Side-chain replacements in a minibinder against a bacterial ABC transporter

The target was a bacterial ABC transporter, represented by this sequence: MNQTTNDQAMREQLISLLEGGNAHISFDEFVKDFPVEKCGDMIEGLPYTAWQVLEHMRIAQWDILEFSRNANHVSPKWPKGYWPDKDKTGSLELWNETAEQFQNDLEAFENLLRDPDTDLFAKLPHGTGQTIFREALVLADHNSNHLGALVVINRIIRP

The starting minibinder had this sequence: MFFYFRKFDSDYYEEVFEFAFDWVSSFVSGKTAEKLEKLVKELLAKISEYGKENGNPEEVIDAFEESLGEEDRKLFEKFMVKAELLAI

Co-folded model of the target and the binder:
């Protein structure tokens, strides 16, 4: 267990990064204003719909969370297991389910970081060198990249 | 864990291109899918040969693209952009 002021400051900064709203729109603000009736629309030049990207983000985040907290977690097979079935393109119900599950898993990961018993820098015994600190950075990196893509998609599809 | 220490070797490109072809072929005409299948199979055969010659997969991909006629190159380039997007 790490009790230092630097450790607490690091956890706060990781959580702030994951929440977003610092350098770009947060996930929470993004999903509030998205034109959900268009989340299943095909977009020229892209291989996916807005919902398929959102679900990809959810699956990847869920995988990182479970890997970080569950020694028996088995990751999906990359790349196919990190995408929804290709014949599911999106709907109001799918969007809301994906957004809610994403937000719940994000909160769960942040709570893992808030827990003072979490050792940020210990290598996970079921991993190959990963620490929870590394997992938090990768999660933030991946979430921000795909959220940026969704912001552009939103600009393209808005009436 | 899907993002740790990924190598951009022949196996990586094989996995990406096989998945991307299966994904993309569902959204194009049957004629376009047949044409794309031929292109992707030919590319994968060249990438597989890379290990025997200790070459660079990215150089193989670039040379393959340069070898294509104009129509095939346009189709291949659109596929490559989509494959890259599906790999992240």
């Amino acid at each position: 267990m790490n009790q230092t002021t630097n450790d607490q400051a690091m956890r706060e900064q990781l959580i702030s990064l994951l929440e977003g709203g610092n350098a770009h729109i947060s996930f929470d603000e993004f999903v509030k204003d998205f034109p959900v009736e268009k989340c299943g629309d095909m977009i020229e030049g892209l291989p996916y719909t807005a919902w398929q990207v959102l679900e990809h983000m959810r699956i990847a985040q869920w995988d990182i969370l479970e890997f970080s907290r569950n020694a028996n977690h088995v990751s999906p097979k990359w790349p196919k297991g990190y995408w929804p079935d290709k014949d599911k393109t999106g709907s109001l119900e799918l969007w809301n389910e994906t957004a809610e599950q994403f937000q719940n898993d994000l909160e769960a990961f942040e709570n893992l970081l808030r827990d003072p018993d979490t050792d940020l820098f210990a290598k996970l015994p079921h991993g190959t060198g990963q620490t929870i600190f590394r997992e938090a950075l990768v999660l933030a990196d991946h979430n921000s990249n795909h959220l940026g893509a969704l912001v552009v998609i939103n600009r393209i599809i808005r009436p | 864990m899907f993002f740790y220490f990924r190598k951009f070797d022949s196996d990586y490109y094989e996995e990406v291109f096989e998945f991307a072809f299966d994904w993309v072929s569902s959204f194009v005409s049957g004629k376009t899918a047949e044409k794309l299948e031929k292109l992707v199979k030919e590319l994968l055969a060249k990438i597989s040969e890379y290990g025997k010659e200790n070459g660079n997969p990215e150089e193989v991909i670039d040379a393959f693209e340069e070898s294509l006629g104009e129509e095939d190159r346009k189709l291949f380039e659109k596929f490559m952009v989509k494959a890259e997007l599906l790999a992240i």

All structures and effects on binding were predicted from computer models of the interface, and none was measured.

The first step, F2Y/L85F/L86M, gave a design predicted to bind worse than its parent, the starting sequence. Binder F2, in the N-terminal loop, had lacked a steady partner, whereas Y2 reached target T128 and Q130. In helix 4, F85 added target L46 to the leucine's contacts with P47 and Y48, and M86 kept those with target P47 and W83. Binder F3 moved from target H142 to Y82. The contacts offered no clear reason for the decline.

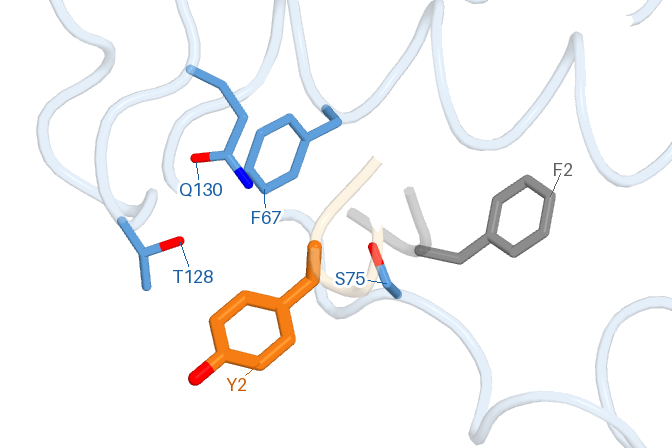
F2Y near target F67, S75, T128 and Q130, with the old binder laid onto the new pose, the old side chain gray, the new one orange and target residues blue. Throughout, dashed lines are the polar contacts of just the one model drawn; the description keeps to bonds found in a majority of the models.

Predicted affinity following M1Q/Y12E/W23Q was about unchanged, and the parent stayed. Binder Q1 gave up methionine's contact with target I64 and gained a backbone hydrogen bond with target Y82. In helix 1, E12 still lay against target W78. Q23 lost the indole's packing against target W83 and K86 but hydrogen-bonded to Q52 and, as before, the P47 backbone, which may have compensated.

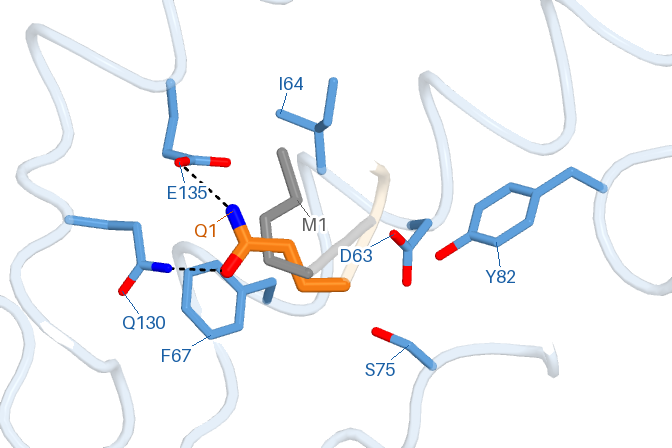
M1Q with target residues including I64, S75 and Y82.

Given M1Y/F19E/S26E, the variant was expected to bind far more weakly than the parent. Binder M1 had touched target I64, F19 had rested against target P79, K80 and W83, and S26 had hydrogen-bonded to target K86. The variant could not be placed reliably, so its contacts were unknown. A carboxylate on the largely nonpolar surface that F19 had covered was a plausible cause, though not an isolated one.

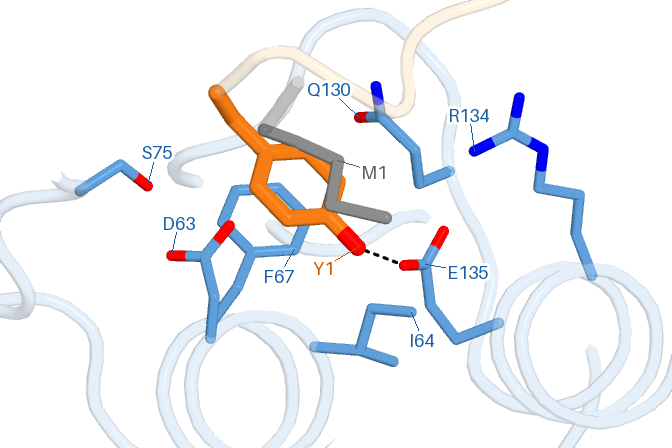
M1Y with target residues including I64, F67 and S75.

Adding M1Q/E15D/F27R was predicted to tighten binding, and this variant became the parent. Binder Q1 lay against target F67 instead of I64, while D15, like the glutamate, only grazed target W78 and P79. In helix 1, R27 preserved phenylalanine's contact with target M42 and added a hydrogen bond to the target K86 backbone, a combination suited to arginine's long chain and polar tip. Binder F2 also gained contact with target H142. No single replacement could be credited.

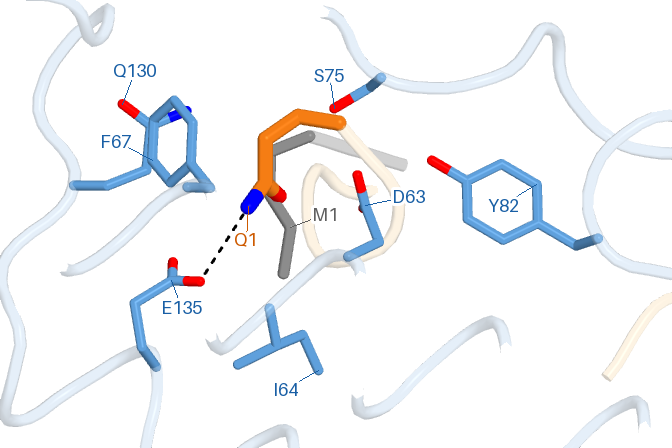
M1Q with target residues including I64, F67 and S75.

F3V/W23F probably made little difference to binding, as modelled, and was not kept. Binder F3 had met target R134 and V138, whereas V3 turned to W78. F23 retained the packing against target Q52, W83 and K86, but had no ring NH to donate to the P47 backbone. A new hydrogen bond from binder Y4 to target D141 may have offset the losses.

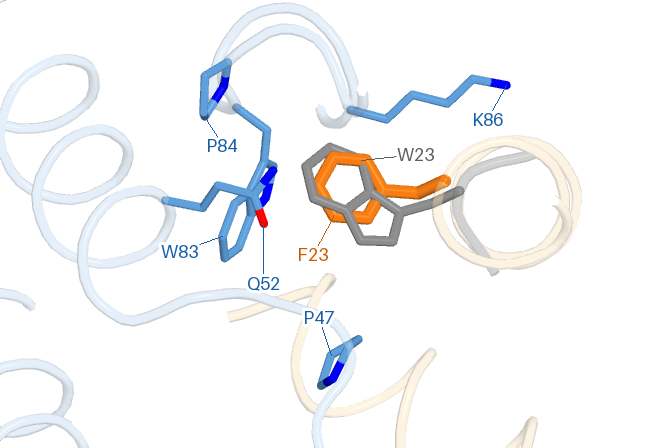
W23F among target P47, Q52, W83, P84 and K86.

K82Y/L86Q gave a worse predicted binder. In helix 4, the tyrosine extended lysine's contact with target P47 to G45 and L46, and the glutamine kept leucine's contacts with target P47 and W83. Binder W23, however, lost its hydrogen bond to the P47 backbone. One possible cost was the burial of a polar amide between proline and tryptophan rings.

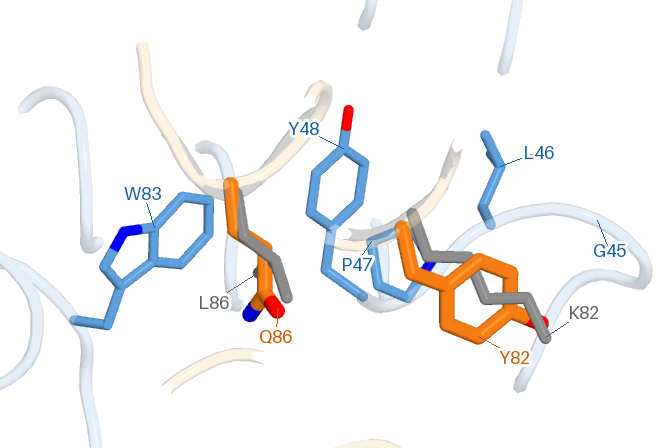
L86Q and K82Y beside target G45, L46, P47, Y48 and W83.

Computed affinity following F5A/R6H turned out much the same, and the parent was retained. In the binder's N-terminal loop, A5 lost the phenyl ring's contact with target R134, while H6 lay against target W78 as arginine had. The ring at position 5 therefore appeared dispensable in this setting.

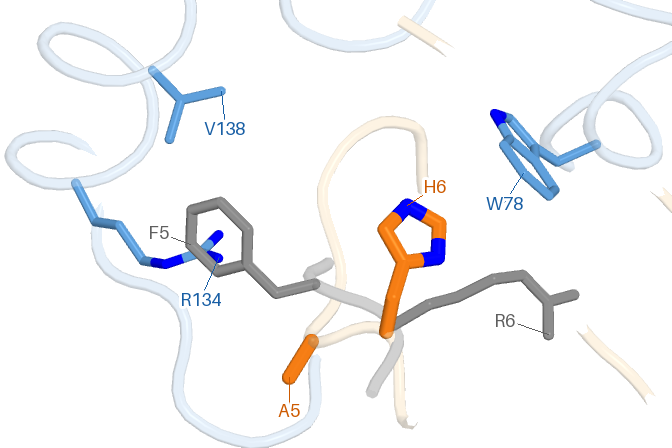
F5A and R6H near target W78, R134 and V138.

With F2A/D22S, the variant was expected to roughly equal the parent in binding and was set aside. Binder F2 had nestled among target H56, A60, I64, Y82 and H142, whereas A2 only brushed W78 and Y82. S22 lost aspartate's salt bridge to target K86. Binder F3 moved onto target A60 and Y82, suggesting that a neighboring ring could stand in for the missing one.

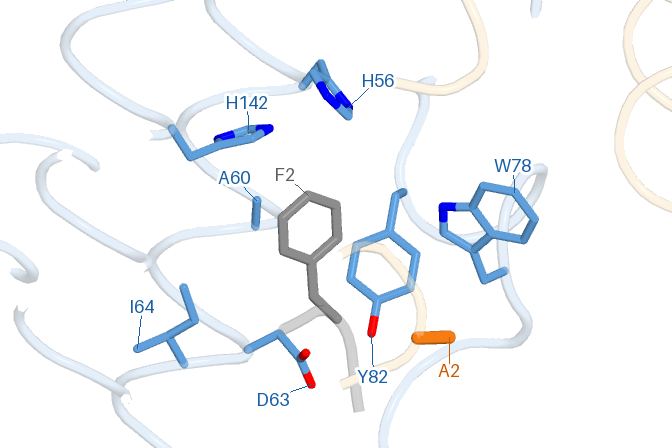
F2A with target residues including H56, A60, I64, Y82 and H142.

Introducing W23F/L85A was predicted to weaken binding. Binder F23 lost the hydrogen bond to target P47 and the contact with W83, and binder F2 withdrew from target A60 and H142. A85 still touched target P47 and Y48, though with less nonpolar surface to offer. Since W23F had been tolerated earlier, shortening the leucine was the likelier cause, although the accompanying replacements differed.

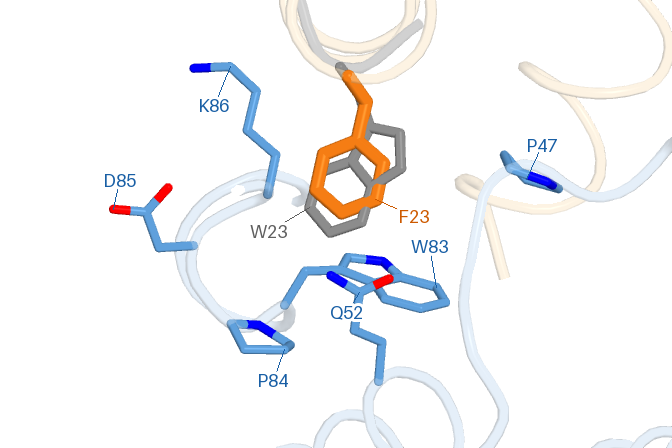
W23F with target residues including P47, Q52, W83 and K86.

Y12N/D22T/R27I probably impaired binding, according to the models. Along helix 1, N12 scarcely reached target W78, where tyrosine had packed, and T22 lost the salt bridge to target K86. I27 touched target M42 and P47 but could not reproduce arginine's hydrogen bond to the K86 backbone. Loss of the salt bridge had been tolerated before, so the other changes, or their sum, may have mattered more.

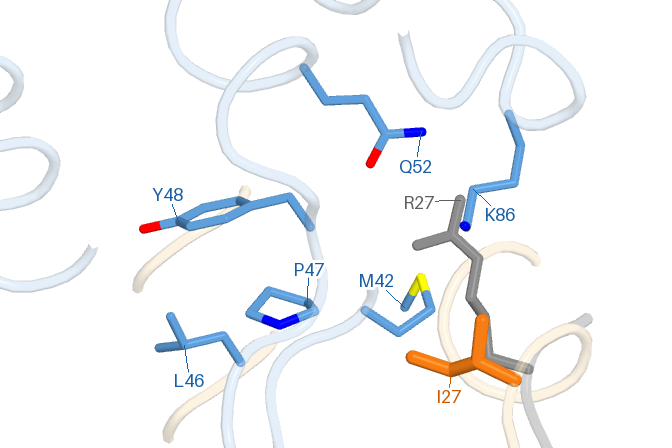
R27I with target residues including M42, P47 and K86.

F3K/I88Q produced a better predicted binder, which became the parent. Binder K3 lay against target W78, leaving phenylalanine's partners R134 and V138. Lysine can suit an indole through both its methylene chain and its charge. At the C-terminus, Q88 exchanged isoleucine's packing against target H146 for a hydrogen bond to N145, and its backbone hydrogen bonding shifted from target H56 and H146 to H56 and H142. An amide plausibly suited this polar patch, but the replacements were not tested separately.

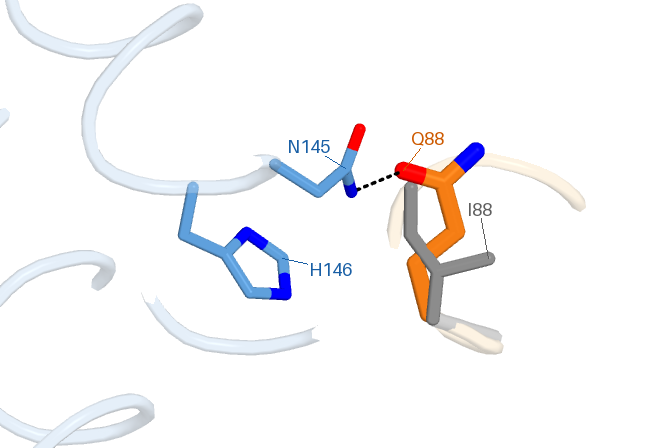
I88Q beside target N145 and H146.

Modelled affinity following E58K/L86F was essentially unchanged, and neither replacement was carried forward. Binder position 58, in helix 3, had no lasting target contact with either charge. F86 kept leucine's contacts with target P47 and W83 and added Y48, while binder W23 lost its hold on P47. The site seemed to accept a larger nonpolar group without rewarding it.

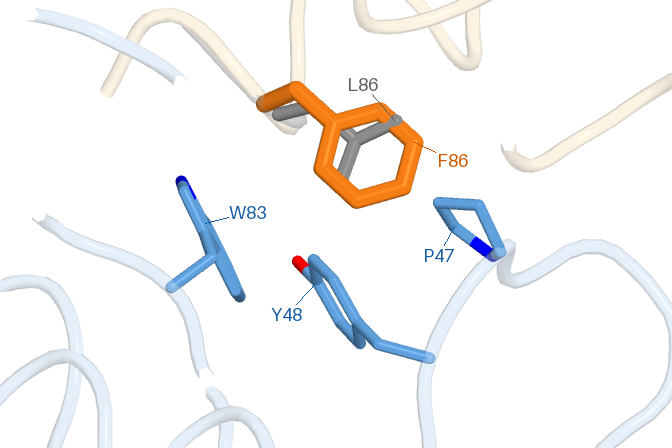
L86F against target P47, Y48 and W83.

Given L86R/Q88N, binding was expected to fall far short of the parent's. Binder R86 hydrogen-bonded to the target P47 backbone but no longer packed against W83, and the shorter N88 lost the bond to target N145. Binder W23, S26 and R27 also lost packing against target W83, K86 and M42, respectively. A charge in the leucine's nonpolar site may have unsettled helix 1, though Q88N could have shared the blame.

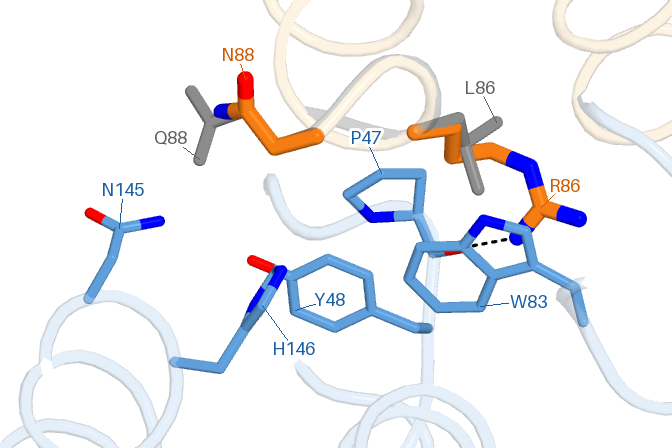
Q88N and L86R with target P47, Y48, W83, N145 and H146.

Adding R6M/W23Q/S48L was predicted to make binding weaker. Binder M6 lost arginine's marginal contact with target W78, and position 48, in helix 2, remained without a target partner. Q23 only skimmed target P47 and K86, where tryptophan had packed against both as well as Q52 and W83. Binder S26 and R27 also let go of K86. W23Q had been tolerated earlier, so these losses did not settle the cause.

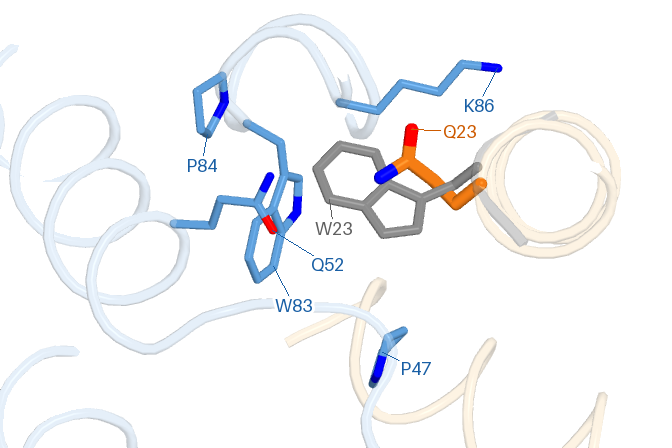
W23Q among target P47, Q52, W83, P84 and K86.

R6N/K82L probably impaired binding, as computed. Binder N6 lost the light touch on target W78, while L82 added target L46 to lysine's contact with P47. The contacts did not explain the result, although, as with K82Y, broader packing against this target loop accompanied a poorer prediction.

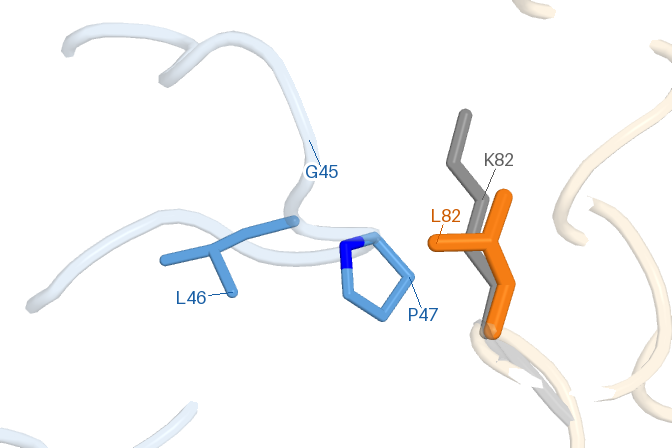
K82L beside target G45, L46 and P47.

W23Q/Y50E gave no appreciable change in predicted binding, and the parent stayed. Binder position 50, in helix 2, had no steady target contact before or after. Q23 gave up tryptophan's packing and hydrogen bond, keeping only a glancing contact with target K86, from which binder S26 and R27 again withdrew. This tolerance suggested that R6M or S48L had contributed to the earlier decline.

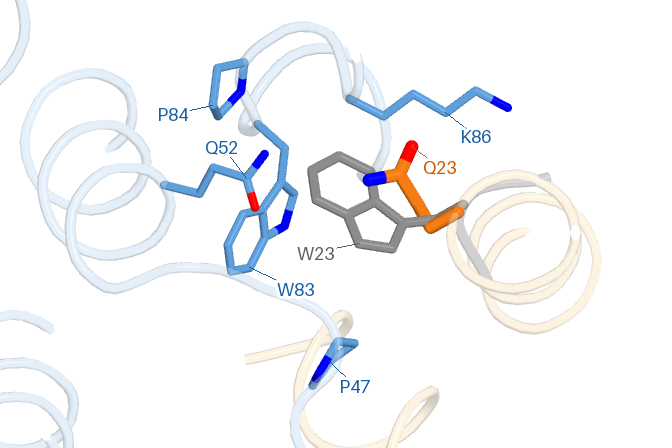
W23Q near target P47, Q52, W83, P84 and K86.

The best design overall carried M1Q/F3K/E15D/F27R/I88Q. It was predicted to bind better than the start, with a confidently modelled interface, and had this sequence: QFKYFRKFDSDYYEDVFEFAFDWVSSRVSGKTAEKLEKLVKELLAKISEYGKENGNPEEVIDAFEESLGEEDRKLFEKFMVKAELLAQ

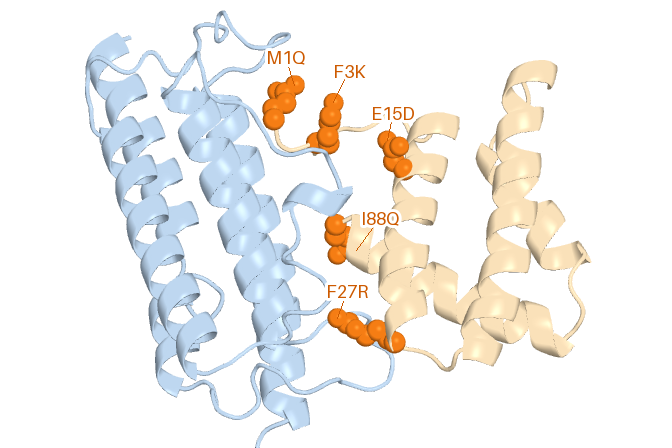
The whole final complex, with the target pale blue, the binder pale orange and side chains that differ from the start as orange spheres.

The predictions favored nonpolar cover for target P47, Y48 and W83, supplied by leucine at binder position 85 and leucine or phenylalanine at 86. Helix 1 extended that cover, with F19 against target P79, K80 and W83, and Y12 and V16 against target W78. Around this core, the favored designs carried long polar side chains: Q1 beside target F67 and Q130, K3 on W78, R27 spanning M42 and the K86 backbone, and Q88 reaching N145. Each arrived with other replacements, so its own contribution remained uncertain. Binder F2 and W23, despite their broad contacts, could be replaced in some combinations without predicted loss.

The predictions disfavored combinations that put a charge at binder position 19 or 86 most strongly. They also disfavored those containing glutamine or methionine at 86, alanine or phenylalanine at 85, tyrosine or leucine at 82, methionine or asparagine at 6, or isoleucine at 27.